The target is a DUF2934 domain-containing protein from Arcicella: MLYDITMCRGDNCPKKYLCYRHTADIEGRQDFFPNPPFDVEQNTCEFFWQDVQRFEQIKLRAYEIYLEERRPRGRALDHWLKAEQECIEKWNK

The starting design is an 89-residue minibinder: SHELKKLLEKNIDAVERYFNAKEEAEKTGDKKLKKEVLDLLDEIDALLFQLWSEDPRLNDVAKEFGRIANGSKAGVPKMRAIAKKVLAQ

Co-folded model of the target and the binder:
Amino acid sequence: MLYDITMCRGDNCPKKYLCYRHTADIEGRQDFFPNPPFDVEQNTCEFFWQDVQRFEQIKLRAYEIYLEERRPRGRALDHWLKAEQECIEKWNK
Amino acid sequence: SHELKKLLEKNIDAVERYFNAKEEAEKTGDKKLKKEVLDLLDEIDALLFQLWSEDPRLNDVAKEFGRIANGSKAGVPKMRAIAKKVLAQ
């Protein structure tokens, strides 16, 4: 998989911590985008590759928050965003 | 794919039904409609979570669907536009 993937240094990309091109472990020599392809004006990236393991951690944490709050209705987005913030803070430590 | 189309359509339908039921419940005070609003909130939560879980490419789409559901009925046409764009890829 690594030799088929262009990696990304993530400079000025707000999604880099969730992008496998940034978060994947590198073994040996790997190609990188010369500049991260994140489109600042559109706030999008054509080459975004979601880090599935990190998204699974966010998913599990969101579900834990849902349970801790005693299963409230209509809070899925709030729980996801809180879980996402907590996970990103943890990964940056 | 056909299953992604169904999931996106179910999401949009649930949100639209939620806004309609909420509006009518606020006008009438009908207890059945108030219960339906709560059931639709559960359905929307489940569908958003499914969207996050089954297609990681759609994380931003699921966030926007969630924001629209927390907002107003006026956002439902935007959900349809997003789904059309996603399904065209």

The site combines a target loop, which includes R73, G74 and R75, with a helical surface bearing K59, A76, L77 and W80. The binder's second helix lies across both, while its third reaches target K15, Q50, L77, L81 and E84. None of these binders has been made or tested; their structures and binding effects are all predictions.

## Mutant 1: D42W/F49V

In what direction, if any, does D42W/F49V move binding?

Prediction: Downward. In helix 2, binder D42 gives up its salt bridge with target R73, and the binder shifts position. Its W42 meets target A62, Y63, Y66 and A76 and hydrogen-bonds to H79, while position 49 trades target K59 for L77 and W80. These contacts apparently do not repay the loss of the original arrangement.

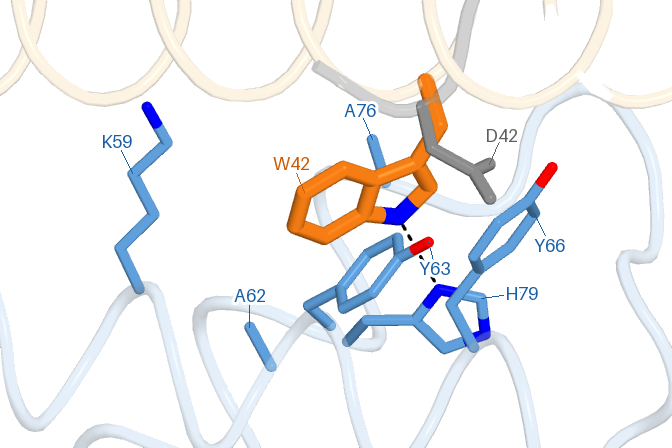
D42W, with the old binder laid onto the new pose, shows the old side chain in gray, the new in orange, and target residues including Y63, Y66 and H79 in blue. Here and below, any dashes link polar atoms that lie close in one sampled model; the text goes by what most predictions agree on, which may be fewer bonds.

## Mutant 2: F49Y/S53P

For binding, is F49Y/S53P an upgrade or a downgrade?

Prediction: Neither, so the starting design stays. Binder position 49 swaps target K59 for A76, and position 53 remains marginal. Binder D45, W52 and P56 lose some contact, at no evident net cost.

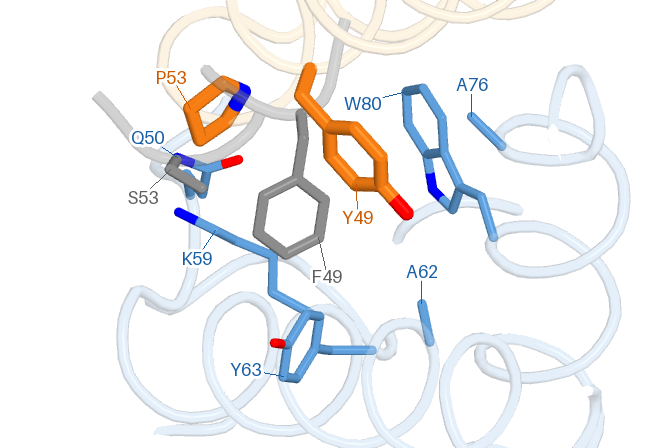
F49Y/S53P is shown with target Q50, K59, A76 and W80.

## Mutant 3: D55Y/R67Q

Is D55Y/R67Q good or bad news for binding?

Prediction: Very bad news. Binder R67, in helix 3, originally rests against target L77, while loop residue D55 has no steady partner on the target. The mutant cannot be placed reliably, and either change could be responsible.

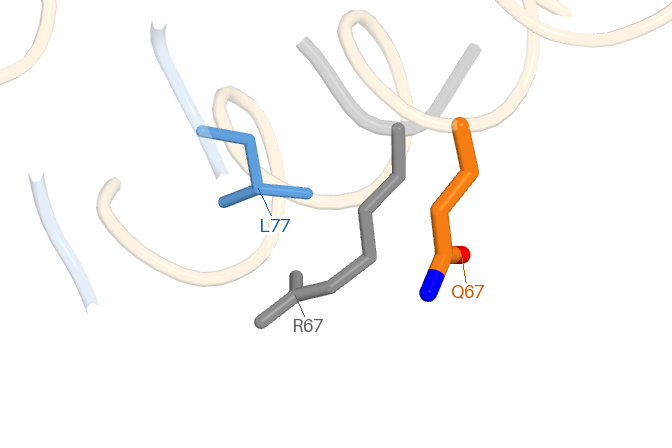
R67Q is shown beside target L77.

## Mutant 4: S53Y/N70L

Which way, if either, does S53Y/N70L move binding?

Prediction: Downward. Binder S53 only grazes target K59, and N70 brushes G74, L77 and D78. Greasier side chains may suit these partly charged edges poorly, but the mutant's placement is too uncertain to tell.

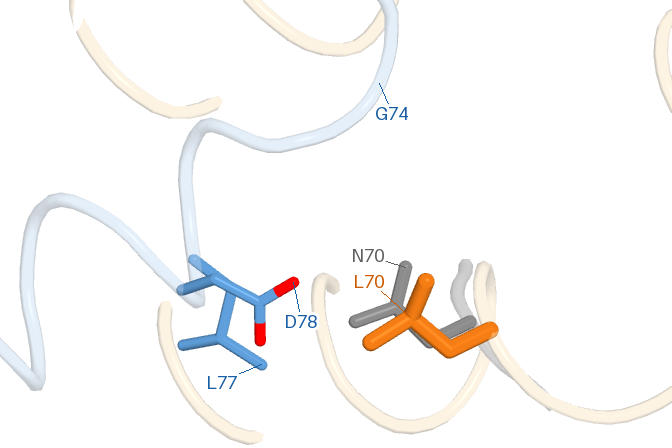
N70L appears with target G74, L77 and D78.

## Mutant 5: L41F

Does L41F upgrade or downgrade binding?

Prediction: A large downgrade. Binder L41, in helix 2, fits against target R73 and G74. With phenylalanine, no dependable complex emerges, which suggests that a broad, rigid ring does not fit beside this loop.

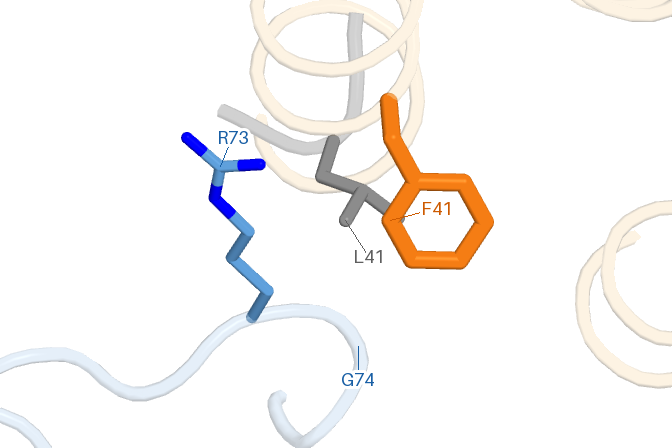
L41F is shown beside target R73 and G74.

## Mutant 6: L41A/D45I

What news does L41A/D45I bring for binding?

Prediction: Very bad news, with no convincing bound arrangement. Binder D45 hydrogen-bonds to the backbone of target G74, R75 and A76. A carboxylate suits exposed backbone NH groups, whereas isoleucine's side chain cannot bond to them. Alanine also shortens binder position 41, so both changes may contribute.

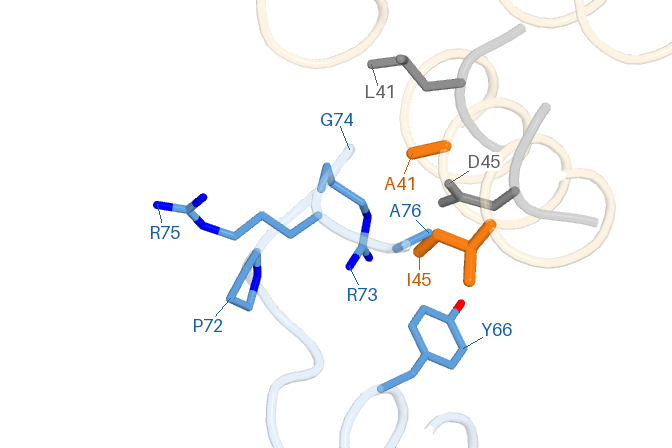
L41A/D45I appears with target Y66 and the stretch from P72 to A76.

## Mutant 7: F49W

In what direction, if any, does F49W shift binding?

Prediction: Upward. Binder F49 leans on target K59; W49 keeps that contact and adds A62 and W80. The larger indole ring probably covers this helical surface more fully. This mutant becomes the best design so far, and F49W is carried forward.

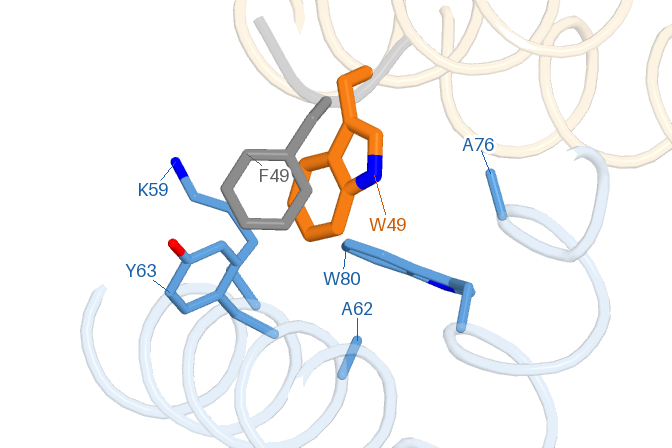
F49W is shown among target K59, A62, Y63, A76 and W80.

## Mutant 8: L41P/L48M

Against the best design so far, is L41P/L48M an upgrade or a downgrade?

Prediction: A downgrade. Binder P41 only skims target R73 and G74, where leucine sits snugly, and proline may also distort helix 2. Binder M48 turns leucine's faint contact with target A76 into packing against A76 and L77, and binder D39 gains a salt bridge to R73, but these gains seem insufficient.

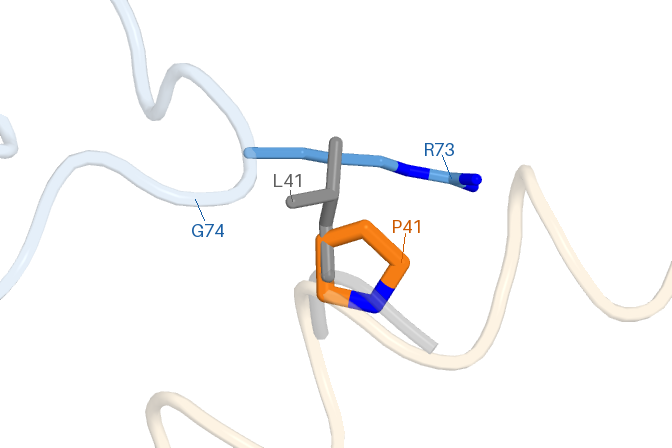
L41P appears beside target R73 and G74.

## Mutant 9: L41M/D45L

Is L41M/D45L welcome or unwelcome news for binding?

Prediction: Very unwelcome, and the binder's position becomes uncertain. Leucine at binder position 45, like isoleucine, cannot reproduce aspartate's hydrogen bonds to the backbone of target G74 and A76. That is a plausible cause, although position 41 again changes too.

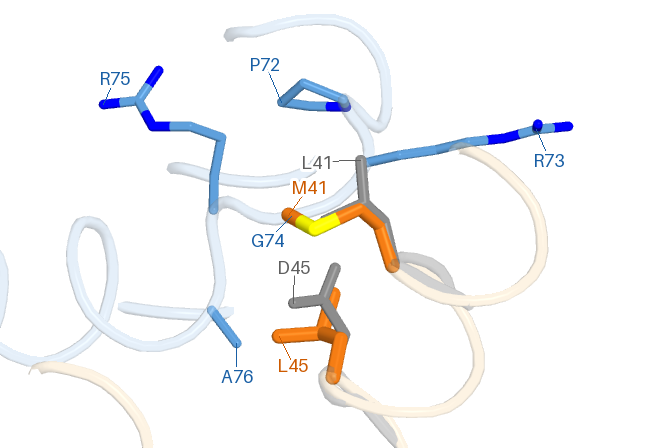
L41M/D45L is laid onto the earlier design's pose, beside target P72 through A76.

## Mutant 10: K35R

Which way, if either, does K35R push binding?

Prediction: It stays about level. Neither lysine nor arginine at this spot in binder helix 2 steadily touches the target, and the charge is preserved. The change is not kept.

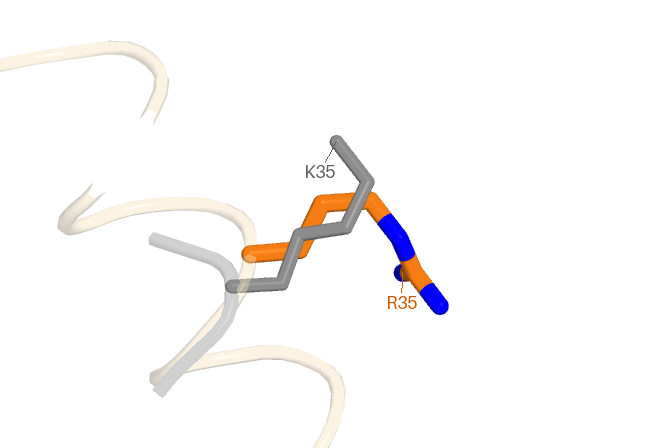
K35R is shown with no target residue close enough to draw.

## Mutant 11: L41V/R67K

For binding, is L41V/R67K a step up or down?

Prediction: A step down. Binder V41 retains target R73 but loses G74, and K67 scarcely reaches target L77, which arginine lies against. Both replacements are shorter, so lost reach at either position could explain the result.

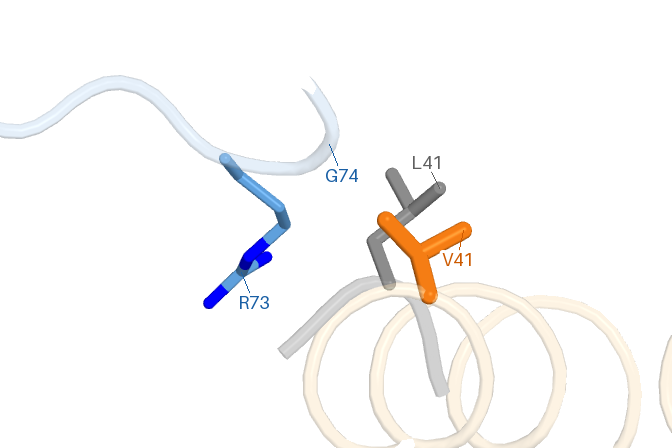
L41V is shown with target R73 and G74.

## Mutant 12: L48Y/G66M

Does L48Y/G66M spell good or bad news for binding?

Prediction: Very bad news. Binder L48 lightly touches target A76, and G66, in helix 3, just reaches L77. Added bulk may crowd the interface or the binder's own helices, though there is no trustworthy complex to confirm it.

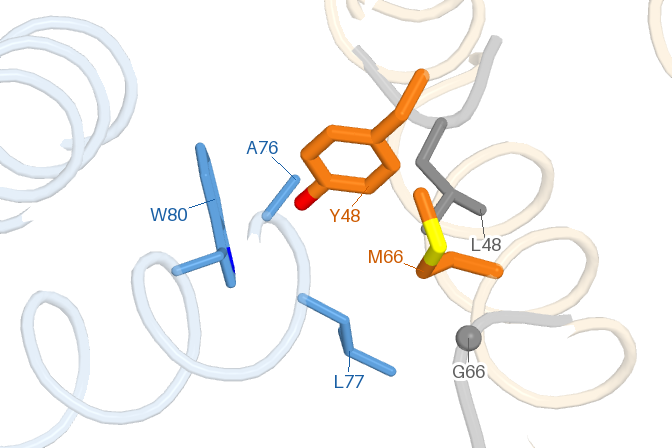
L48Y/G66M appears with target A76, L77 and W80.

## Mutant 13: R57E/N70Q

In what direction, if any, does R57E/N70Q take binding?

Prediction: Upward. In helix 3, binder R57 has no lasting target contact, whereas E57 lies against target Q50 and hydrogen-bonds to its backbone. Binder Q70, longer than the loosely touching asparagine, hydrogen-bonds to target D78. Elsewhere, binder D39 pairs with target R73 and the P56 backbone bonds to Q50, while some packing on target L77 and L81 disappears. Either change may drive the gain, and both are carried forward.

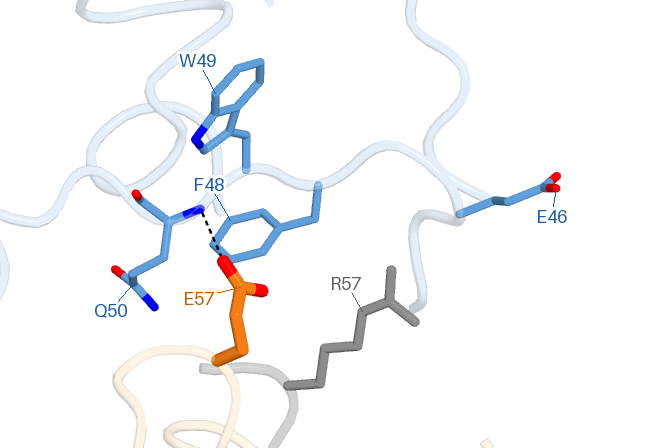
R57E is shown with target E46, F48, W49 and Q50.

## Mutant 14: N59V/G66F

Is N59V/G66F an upgrade or a downgrade for binding?

Prediction: A large downgrade, with no reliable placement. Binder N59, in helix 3, nestles against target F55 and W80 and hydrogen-bonds to W80 and E84. Valine lacks its polar amide, and phenylalanine replaces a tiny glycine near target L77. Lost bonds, crowding or both may be responsible.

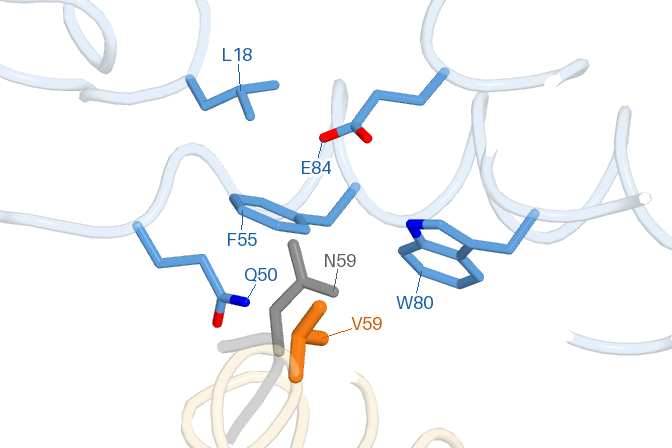
N59V appears among target L18, Q50, F55, W80 and E84.

## Mutant 15: W49F/Q70L

What sort of news is W49F/Q70L for binding?

Prediction: Very bad news, leaving the bound arrangement in doubt. Binder W49 spans target K59, A62, Y63 and W80, and Q70 bonds to D78. Phenylalanine offers less surface, and leucine cannot make that bond. Since the starting design accommodates F49, leucine near an acidic residue may well share the blame.

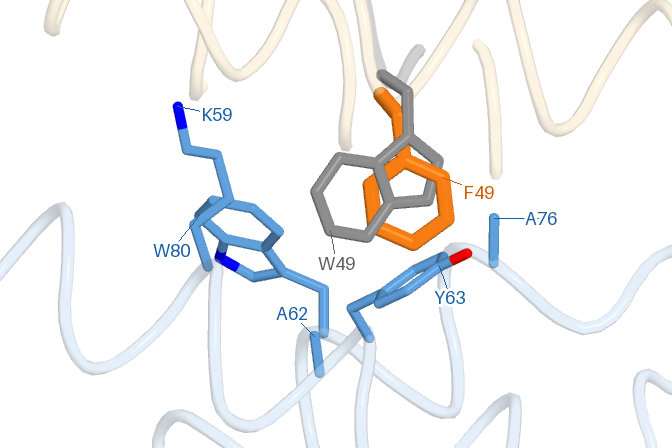
W49F is shown with target K59, A62, Y63, A76 and W80.

## Mutant 16: A46K/L51M

Which way, if either, does A46K/L51M move binding?

Prediction: Upward, and both changes are kept. Neither position in binder helix 2 steadily touches the target, before or after. Binder D42 even loses its salt bridge to target R73, and E57 its hydrogen bond to Q50. The contacts do not explain this gain.

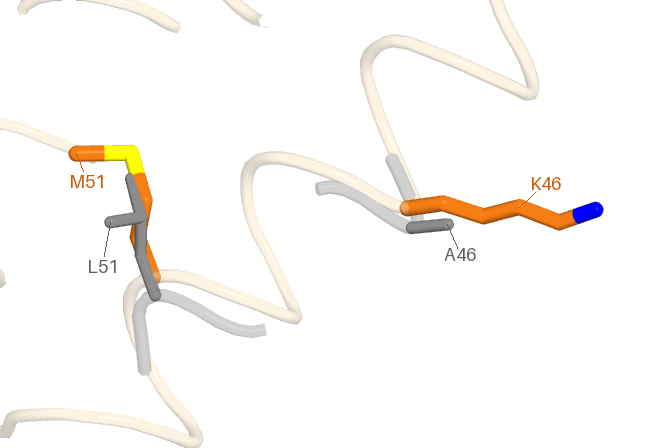
A46K/L51M is shown with no target residue near enough to draw.

## The resulting design

The best design overall carries A46K/F49W/L51M/R57E/N70Q: SHELKKLLEKNIDAVERYFNAKEEAEKTGDKKLKKEVLDLLDEIDKLLWQMWSEDPELNDVAKEFGRIAQGSKAGVPKMRAIAKKVLAQ

It is predicted to bind far better than the starting design, and its interface is modelled with confidence.

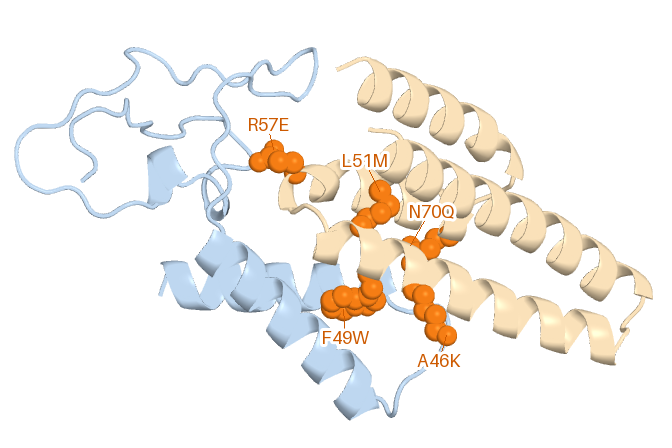
The whole final complex shows the target in pale blue and the binder in pale orange, with side chains that differ from the start as orange spheres.

## What this target wants

At the target loop, the predictions favor leucine at binder position 41 and aspartate at 45, which bonds to the backbone from G74 to A76. Binder L38, D39 and D42 surround target R73, with D39 supplying the salt bridge. On the helical surface, they favor large aromatics: binder W49, the only improvement isolated by a single change, joins W52 against target W80.

Along binder helix 3, the favored design relies largely on polar side chains. N59 hydrogen-bonds to target W80 and Q70 to D78, while D60 and K63 complement target K15 and E84. Binder P56 meets target Q50 and F55, and the long R67 covers L77. Binder K46, M51 and E57 belong to favored pairs of changes, but their individual value is unresolved.

The predictions argue against replacing binder L41, most directly with phenylalanine. From paired changes only, they also discourage hydrophobic replacements at binder positions 45, 59 and 70, and bulky side chains in place of G66.